# Mutations at the interface of an antibody Fv and a DUF427 domain-containing protein

The target is a DUF427 domain-containing protein, with the sequence: MQAQWNGKVIASSNNIVMVDGNAYFPLEDLDQVYFEPSSHTTECGWKGTASYYNINVDGKVNENAAWFYANPKEAAKQIKGRVAFWKGVVVN

The starting Fv, with heavy (HC) and light (LC) chains each numbered sequentially, is: VH: QVQLVQSGAEVKKPGSSVKVSCKASGGTFIISYISWVRQAPGQGLEYLGEVFPYYGTTNYNKKFKGRVTITADKSTSTAYMELSSLRSEDTAVYYCARSMHGGPIDDGGLAYWGQGTMVTVSS VL: DVVMTQSPLSLPVTLGQPASISCRSSQSLLDSNGFTDLNWFQQRPGQSPRRLIYKASFRDSGVPDRFSGSGSGTDFTLKISRVEAEDVGVYYCMQSLEVPYTFGQGTKLEIK

Predicted complex (target, then binder):
């Protein structure tokens, strides 16, 4: 499975966890040159606090387009540290 | 796709209890909030409470003060709502509804609804 | 508990004309994620409620684009740009910021 944005494959993995229609990639399967830390956070009642990356491909920035749970609640422990994508990132 | 199928209509006497079931189909039952809402004939909607099946944790509308018990059975993907000490004003259609929380933000709740269960309380 | 107040309670509308339903909350519905926790439901005669709008302005999948939600803070509006025969029913707003979730009284939309 691959994640693509702005003409680049930004993640590729055979070790995906699917939760409620979202594909969670291992952190090590991200191409790190395209990812920048973000201070943005959100709360999910059953997963916990989401942290975010910005995606930067050739100077074009997609803010908060990747999320992960560093310290998920127990019901979401299987996705700890894994990264999922939204905001126009194509996953297939 | 998620579907919610409720148990059939019930007729009860005052002072008794009713237990309504809500069977979910689909693979996300244990990580979905299952909520209960009722509607008296010709009236509006009233929230009763909810359960998160993974932990079995509940939130209740305090208006019902211990008369409502909401539970989940993970092995059958079924939620239950029990209302005790029934009164004639408890006559209503009882709905279960599912909240979706799969992305990084919640969707606001009650996205999918069951067909409703009519509970009639009469002497 | 958060009190939700709808107006009007009865809304006769000419087919093909716009309709607007107001909802007011007794407190701000802004959540810690920066979203407004206001939902709109349609209940057609003899059917279960169906969610139309969540987070004040997000349309659920399969909901026609003639339905739109707006508002922030304590004042919210559901608009139907051109009313169709299948839009007959009762419309409810609901806050999902705090338990218990609470509904407005409902607005009955009829074709006159």
């Amino acid at each position: 499975m691959q994640a693509q944005w702005n003409g680049k494959v930004i993640a590729s993995s055979n070790n995906i966890v699917m939760v409620d229609g979202n594909a969670y990639f291992p952190l090590e399967d991200l191409d790190q040159v395209y990812f920048e830390p973000s201070s943005h956070t959100t709360e999910c009642g059953w997963k916990g606090t989401a942290s975010y990356y910005n995606i930067n491909v050739d100077g074009k920035v997609n803010e908060n387009a990747a999320w992960f749970y560093a310290n998920p609640k127990e019901a979401a422990k299987q996705i700890k540290g894994r990264v999922a994508f939204w905001k126009g990132v194509v996953v297939n | 796709q998620v579907q919610l199928v409720q148990s059939g209509a019930e007729v009860k006497k005052p002072g008794s209890s009713v237990k309504v079931s809500c069977k979910a189909s689909g693979g996300t039952f244990i990580i979905s909030y299952i909520s209960w809402v009722r509607q008296a004939p010709g009236q509006g909607l009233e929230y009763l409470g909810e359960v998160f099946p993974y932990y079995g944790t509940t939130n209740y509308n305090k208006k019902f003060k211990g008369r409502v018990t909401i539970t989940a059975d993970k092995s059958t993907s079924t939620a239950y709502m029990e209302l005790s000490s029934l009164r004639s004003e408890d006559t209503a259609v009882y709905y279960c509804a599912r909240s979706m929380h799969g992305g990084p933000i919640d969707d606001g709740g009650l996205a999918y609804w069951g067909q409703g269960t009519m509970v009639t309380v009469s002497s | 508990d958060v009190v939700m107040t709808q107006s009007p309670l009865s809304l006769p509308v000419t087919l093909g004309q716009p309709a607007s339903i107001s909802c007011r909350s007794s407190q701000s519905l802004l959540d810690s994620n920066g979203f407004t926790d206001l939902n709109w439901f349609q209940q057609r005669p003899g059917q279960s409620p169906r969610r139309l709008i969540y987070k004040a302005s997000f349309r659920d999948s399969g909901v026609p684009d003639r339905f739109s939600g707006s508002g922030s803070g304590t004042d919210f509006t559901l608009k139907i740009s051109r009313v169709e025969a299948e839009d007959v029913g009762v419309y409810y707003c609901m806050q999902s910021l705090e338990v218990p979730y609470t509904f407005g009284q409902g607005t009955k939309l009829e074709i006159k």

All structures and outcomes described here are computed predictions, and none has been tested experimentally.

## Heavy-chain contacts around target Trp46 and Asp20

Trial 1 introduces HC Tyr55→Ile + Arg98→Ala + Gly103→Asn. In the starting design, the initial parent, HC Tyr55 rests against target Glu74 and Ala75 and hydrogen-bonds to their backbone. HC Arg98 forms a salt bridge with target Asp20, and the HC Gly103 backbone bonds to target Lys47. The predicted consequence is a large loss of binding. The variant has no reliable docking geometry, perhaps because separate polar anchors are disturbed together, and the parent is kept.

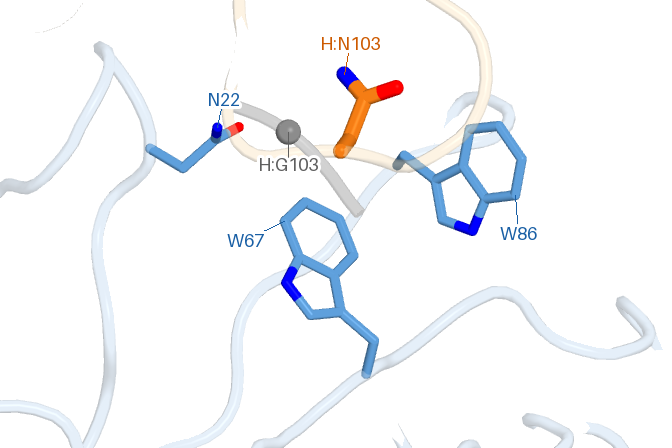
HC Gly103→Asn, with the old residue in gray, the new in orange, and target Asn22, Trp67 and Trp86 in blue. Only one of the repeated predictions is pictured each time, with dashes for its possible hydrogen bonds; the text follows the consensus of the predictions, so the two can differ.

Trial 2, HC Ile31→Tyr + His101→Pro, replaces residues that lie against target Trp46; the histidine backbone also bonds to target Lys47. The pair gives an improved predicted affinity, and this variant becomes the parent. HC Tyr31 keeps the tryptophan contact, reaches target Val19, and hydrogen-bonds to target Gln78 and the Ala75 backbone. HC Pro101 settles against target Asp20, which loses its salt bridge to HC Arg98 but gains a bond to the HC Gly102 backbone. HC Asp106 now touches target Cys44. The tyrosine's reach and a rearranged CDR-H3 may both contribute.

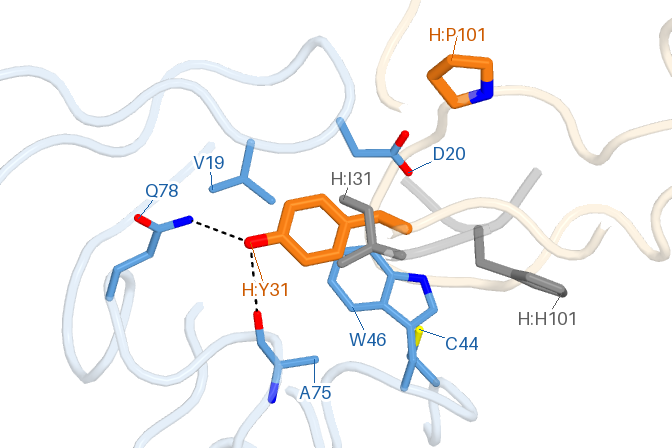
HC Ile31→Tyr + His101→Pro beside target Val19, Asp20, Trp46, Ala75 and Gln78.

Trial 3, HC Tyr31→Leu + Tyr54→Leu + Tyr55→Ile, exchanges the new tyrosine and the two that cover target Glu74 and Ala75. These mutations are expected to lower affinity sharply, and no dependable complex emerges. Aliphatic side chains preserve hydrophobicity, but probably cannot replace both the broad rings and their hydrogen bonds.

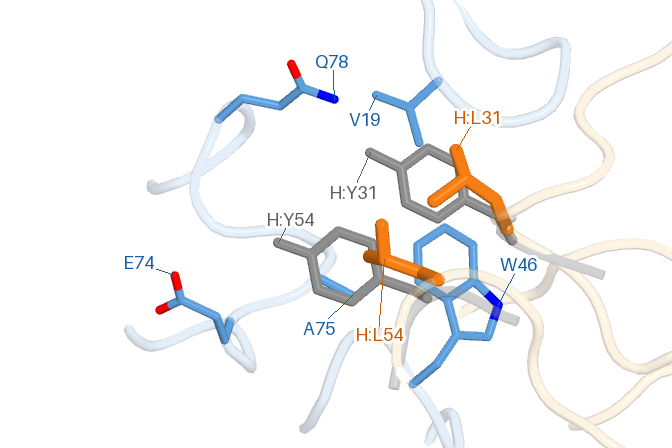
HC Tyr31→Leu + Tyr54→Leu, overlaid on the parent pose, with target Val19, Trp46, Glu74 and Ala75.

Trial 4 makes HC Phe52→Trp + Gly102→His. The phenylalanine meets target Trp46, and the glycine backbone bonds to target Asp20 and Asn22. With these mutations, we see looser predicted binding. HC Trp52 touches both target Trp46 and Ala75, but HC His102 finds no lasting partner, HC Gly103 releases target Lys47, and HC Ile105 leaves target Thr42. The losses cluster in CDR-H3, suggesting that added bulk unseats this loop.

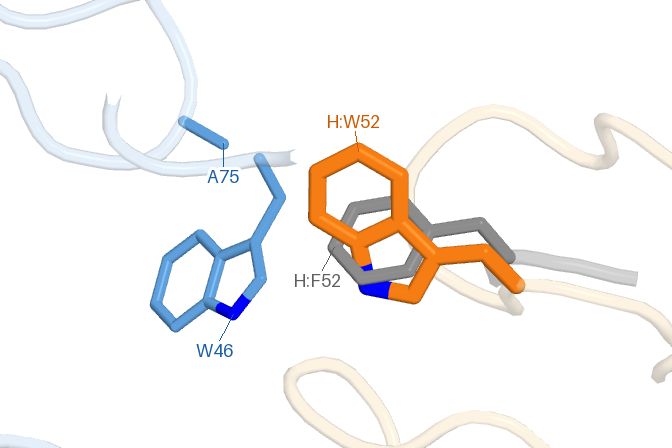
HC Phe52→Trp beside target Trp46 and Ala75.

Trial 5 combines HC Thr28→Asp + Tyr31→Lys + Pro101→His. The threonine grazes target Asp20, the proline rests on it, and the tyrosine spans target Val19, Trp46, Ala75 and Gln78. Set against the parent, computed affinity comes out about even, and the mutations are not retained. HC Asp28 makes no stable contact, while HC Lys31 preserves the interactions with target Trp46 and Ala75, plausibly because its long chain and polar tip mimic tyrosine. HC His101 contacts target Asp20 and bonds to it through the backbone, and HC Tyr55 reaches target Trp46. These gains may offset the backbone bonds lost at HC Gly102 and Gly103.

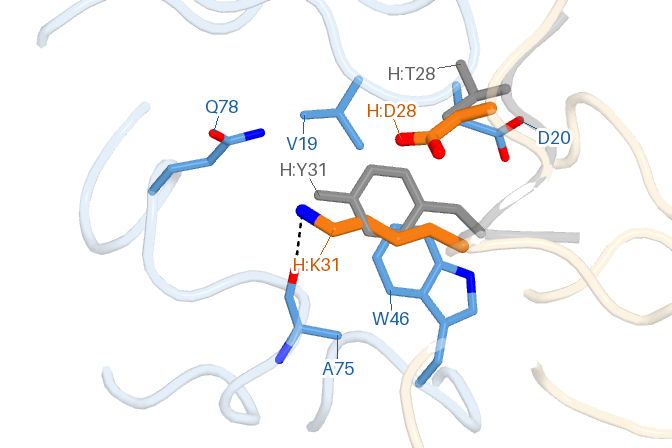
HC Thr28→Asp + Tyr31→Lys with target Val19, Asp20, Trp46, Ala75 and Gln78.

## The edge from target Thr42 to Gly45

Trial 6 introduces HC Ile105→Asp + LC Asn33→Asp + LC Glu98→Gln. The isoleucine and asparagine share target Thr42, and the asparagine also touches target Glu43 and bonds to its backbone. The LC glutamate has no steady partner. The modelled effect is greatly reduced engagement, without a settled binding mode. New carboxylates near target Glu43 may be repelled and are costly to bury.

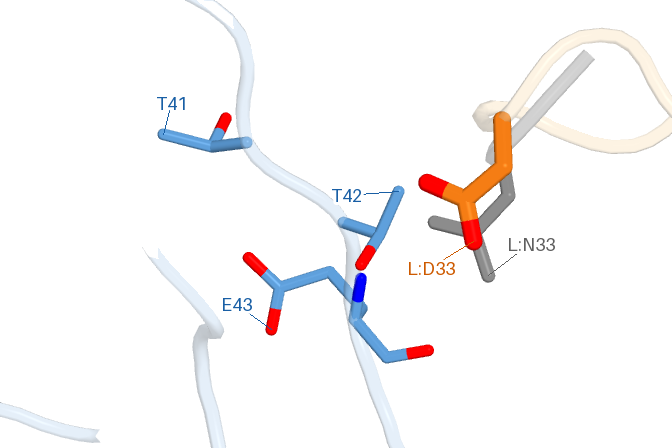
LC Asn33→Asp, overlaid on the parent pose, with target Thr41, Thr42 and Glu43.

Trial 7, HC Ile105→Leu + Asp106→Tyr, changes the same isoleucine and an aspartate that touches target Cys44 and bonds to the target Gly45 backbone. A large loss in complex formation is predicted. The new contacts cannot be assigned, but altered branching and a bulky ring could each spoil a close fit along this edge.

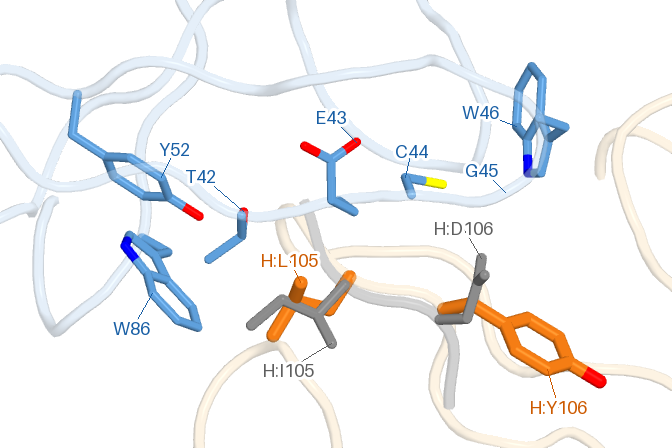
HC Ile105→Leu + Asp106→Tyr near target Thr42, Cys44, Gly45 and Trp86.

Trial 8 makes HC Tyr31→Phe + Gly102→Ala + Asp106→Leu. The original residues hydrogen-bond, respectively, to target Ala75 and Gln78, Asp20 and Asn22, and Gly45. The set gives a severely compromised predicted affinity, and the Fv cannot be placed with confidence. Phenylalanine and leucine lack the polar groups of their predecessors, and even alanine may restrict a glycine turn.

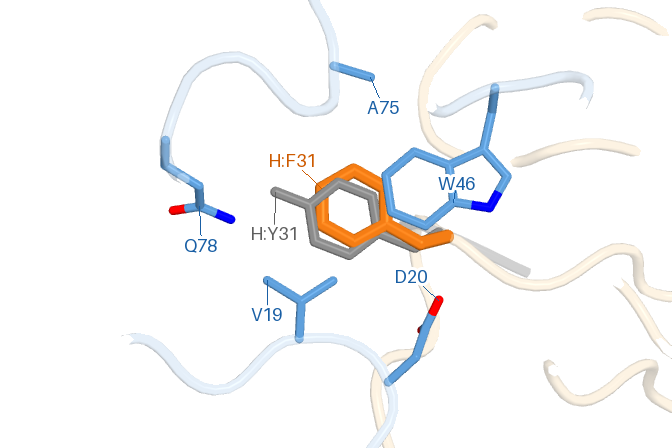
HC Tyr31→Phe among target Val19, Trp46, Ala75 and Gln78.

## The CDR-H2 aromatic residues

Trial 9, HC Tyr31→Ile + Phe52→Pro, replaces two rings that contact target Trp46. It is expected to weaken binding greatly, and it yields no credible pose. Because the starting design docks with HC Ile31, suspicion falls on the proline, which may distort CDR-H2, although it is not tested alone.

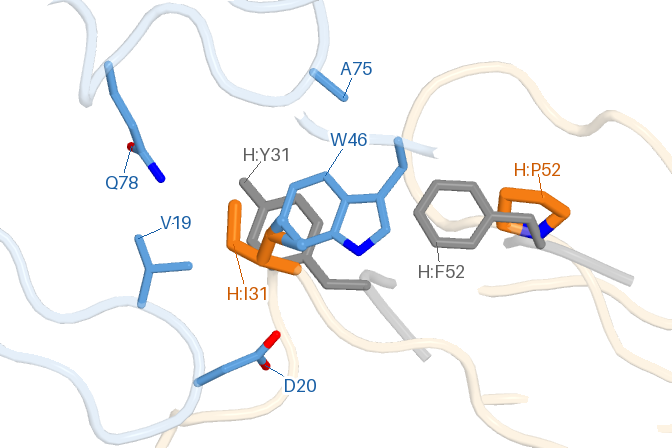
HC Tyr31→Ile + Phe52→Pro near target Val19, Trp46 and Ala75.

Trial 10 pairs HC Tyr55→Lys + Pro101→Tyr. The old tyrosine holds target Glu74 and Ala75, and the proline adjoins target Asp20. Here we see far looser predicted binding, with the geometry unresolved. Lysine might seem suited to a nearby glutamate, but the tyrosine works through packing and bonds to the backbone, which charge may not replace. A ring at HC 101 could also crowd its site.

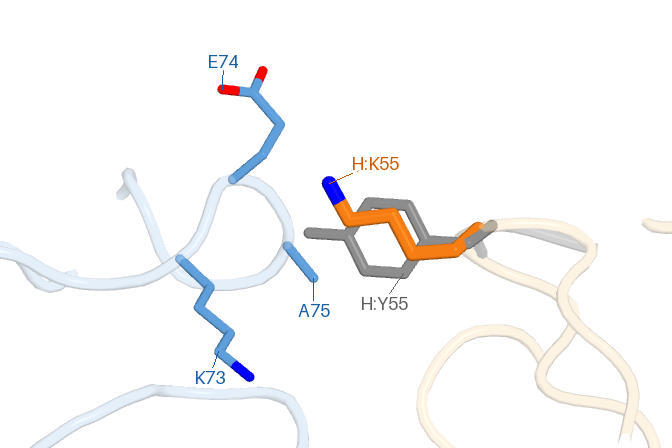
HC Tyr55→Lys, overlaid on the parent pose, with target Lys73, Glu74 and Ala75.

Trial 11 introduces HC Phe52→Tyr + Pro104→Met + Ile105→Tyr. The phenylalanine contacts target Trp46 and the isoleucine target Thr42. The proline nestles among target Tyr52, Trp67 and Trp86, with its backbone bonded to target Tyr69. Computed affinity falls far behind the parent's, and no trustworthy interface is obtained. Proline rings stack well against aromatic faces, so losing that fit is one plausible cause.

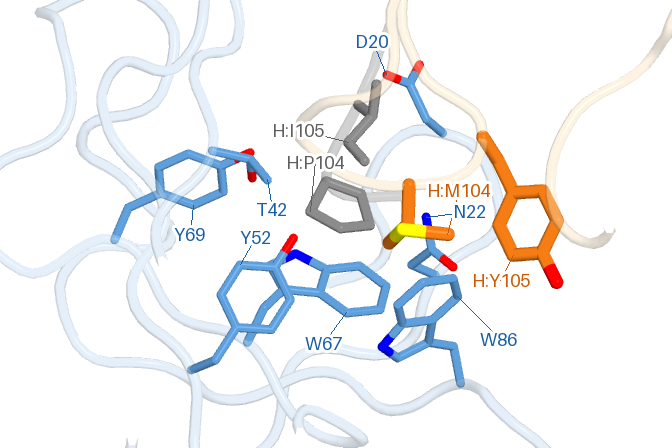
HC Pro104→Met + Ile105→Tyr with target Thr42, Tyr52, Trp67, Tyr69 and Trp86.

## The tip of CDR-H3

Trial 12, HC Gly102→Arg + Pro104→Met, alters the glycine bonded to target Asp20 and Asn22 and the proline in the aromatic pocket. Predicted engagement is much reduced relative to the parent, with no clear docking arrangement. Long, flexible side chains probably suit this compact turn poorly.

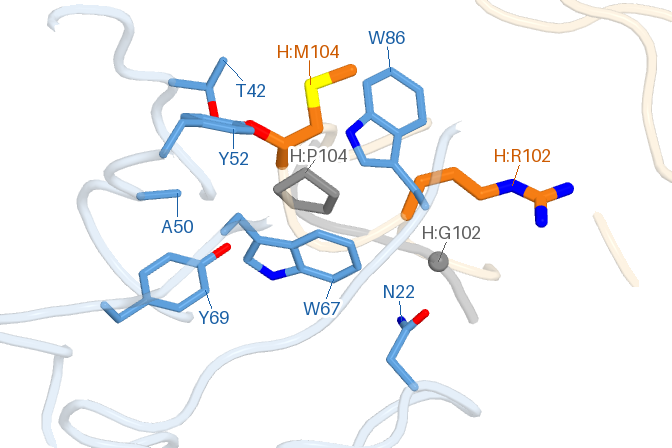
HC Gly102→Arg + Pro104→Met near target Asn22, Tyr52, Trp67 and Trp86.

Trial 13 makes HC Pro101→Ser + Gly103→Pro, at residues that respectively touch target Asp20 and bond to target Lys47. The consequence is a steep predicted loss of binding, and the contacts are indeterminate. Moving the proline frees the backbone at one point and constrains it at another, which may reshape the loop.

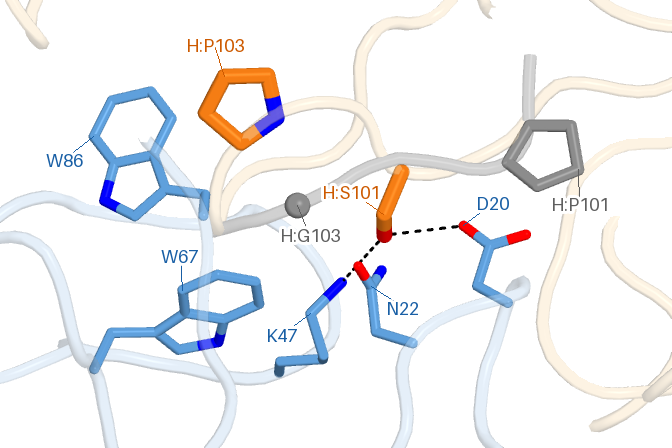
HC Pro101→Ser + Gly103→Pro with target Asp20, Asn22, Lys47, Trp67 and Trp86.

Trial 14, HC Gly102→Asn + Pro104→Ile, returns to the bonds with target Asp20 and Asn22 and to the aromatic pocket. These mutations leave modelled affinity heavily compromised and the orientation of the Fv uncertain. Shorter replacements than those of trial 12 thus bring no rescue, suggesting that backbone shape matters here as well as size.

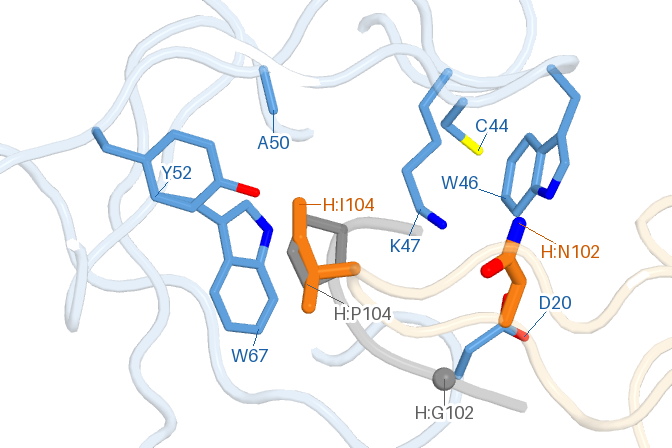
HC Gly102→Asn + Pro104→Ile near target Asp20, Lys47, Tyr52 and Trp67.

## The surface spanning target Val19, Trp46 and Ala75

Trial 15 combines HC Tyr31→Met + Tyr54→Val + Gly102→Gln. HC Tyr31 bridges this surface, HC Tyr54 covers target Glu74 and Ala75, and the glycine bonds to target Asp20 and Asn22. Affinity is expected to drop steeply. Without a reliable structure, lost aromatic packing cannot be distinguished from strain in CDR-H3.

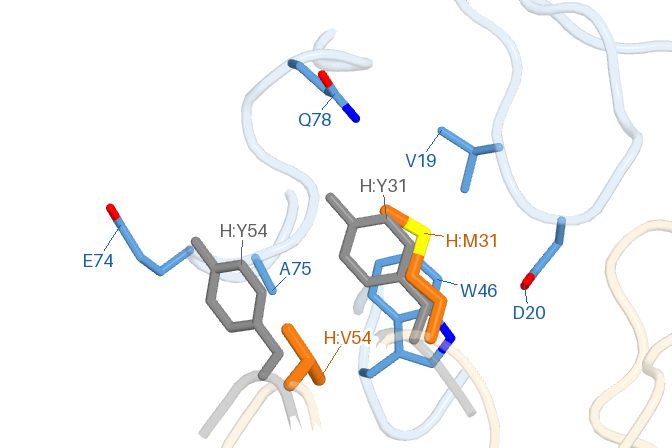
HC Tyr31→Met + Tyr54→Val with target Val19, Trp46, Glu74 and Ala75.

Trial 16, HC Phe52→Trp + Tyr54→Trp, enlarges the ring on target Trp46 and a ring on target Glu74 and Ala75. We see much looser predicted binding. HC Trp52 only brushes target Trp46, and HC Trp54 retains target Ala75 alone. HC Tyr31 and Tyr55 gain hydrogen bonds to target Trp46, and the latter also packs against it, apparently without compensating. The larger rings may displace CDR-H2.

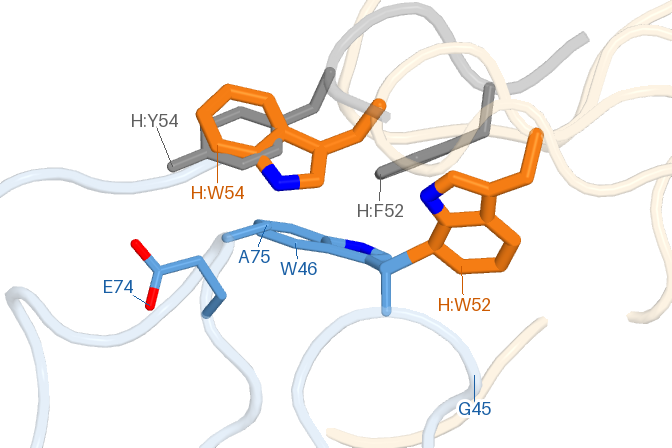
HC Phe52→Trp + Tyr54→Trp beside target Gly45, Trp46, Glu74 and Ala75.

Trial 17 introduces HC Tyr31→Arg + Phe52→Tyr + Pro101→Leu, changing two partners of target Trp46 and one of target Asp20. The variant comes out far behind the parent in computed affinity and lacks a well-defined pose. No contacts are available to explain this, though it shares the added hydroxyl at HC 52 with trial 11.

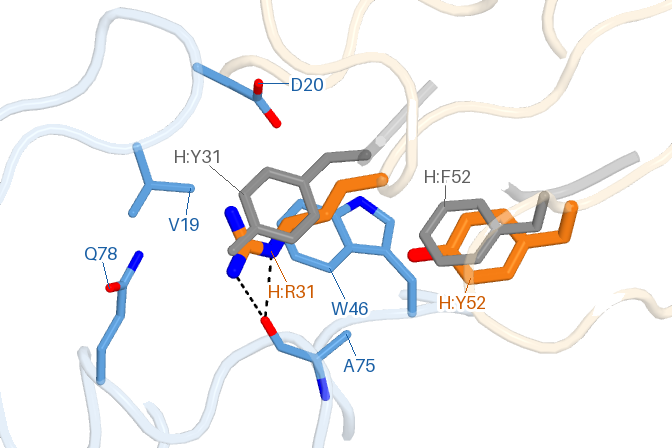
HC Tyr31→Arg + Phe52→Tyr near target Val19, Asp20, Trp46 and Ala75.

Trial 18 makes HC Tyr31→Ile + HC Pro101→Asp + LC Val99→Tyr. The outgoing tyrosine contacts target Val19, Trp46, Ala75 and Gln78, the proline lies on target Asp20, and the valine has no stable target contact. Predicted engagement is greatly improved over the parent, and the mutations are retained.

HC Asp101 forms a salt bridge with target Lys47 and hydrogen-bonds to target Asn22 and Tyr24. It also lies against target Val19 and Asp20, while its backbone takes over the bonds to target Asp20 and Asn22 from HC Gly102. HC Arg98 regains its salt bridge to target Asp20, which HC Met100 now touches too. HC Ile31 and Phe52 both contact target Trp46 and Ala75, whereas LC Tyr99 finds no steady partner. The aspartate's polar network is the likeliest explanation, although no variant isolates it.

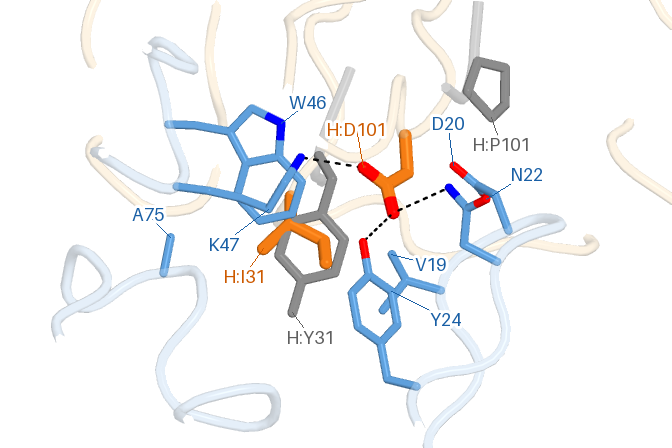
HC Tyr31→Ile + Pro101→Asp with target Val19, Asp20, Asn22, Tyr24, Trp46, Lys47 and Ala75.

## The interface as a whole

The best design is that of trial 18, which has a confidently modelled interface and far stronger predicted binding than the start. Because HC 31 has reverted to isoleucine, its net mutations are HC His101→Asp + LC Val99→Tyr.

Its sequence is: VH: QVQLVQSGAEVKKPGSSVKVSCKASGGTFIISYISWVRQAPGQGLEYLGEVFPYYGTTNYNKKFKGRVTITADKSTSTAYMELSSLRSEDTAVYYCARSMDGGPIDDGGLAYWGQGTMVTVSS VL: DVVMTQSPLSLPVTLGQPASISCRSSQSLLDSNGFTDLNWFQQRPGQSPRRLIYKASFRDSGVPDRFSGSGSGTDFTLKISRVEAEDVGVYYCMQSLEYPYTFGQGTKLEIK

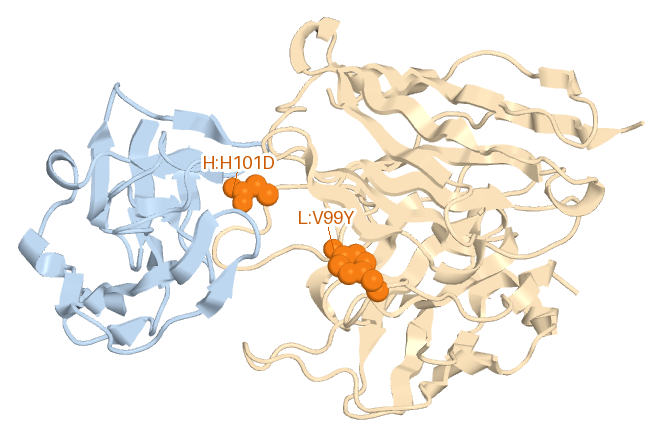
The final complex, with the target in pale blue, the binder in pale orange, and side chains that differ from the start as orange spheres.

The predictions favor an interface centred on CDR-H3. A short acidic side chain at HC 101 complements target Lys47, Asn22 and Tyr24, while HC Arg98 pairs with target Asp20. Glycines at HC 102 and 103 appear to let HC Pro104 sit among target Tyr52, Trp67 and Trp86. Hydrophobic HC Ile105, with the small polar residues HC Asp106 and LC Asn33, lines the edge from target Thr42 to Gly45.

Around target Trp46, Glu74 and Ala75, the favored residues are phenylalanine at HC 52 and tyrosines at HC 54 and 55. HC 31 seems more permissive, since isoleucine, tyrosine and lysine can each cover target Trp46. The predictions disfavor adding side chains to the CDR-H3 glycines, replacing HC Pro104, enlarging or removing the CDR-H2 rings, and adding acids near target Glu43. Each of these cautions rests on combined mutations, so it applies more firmly to the region than to any single substitution.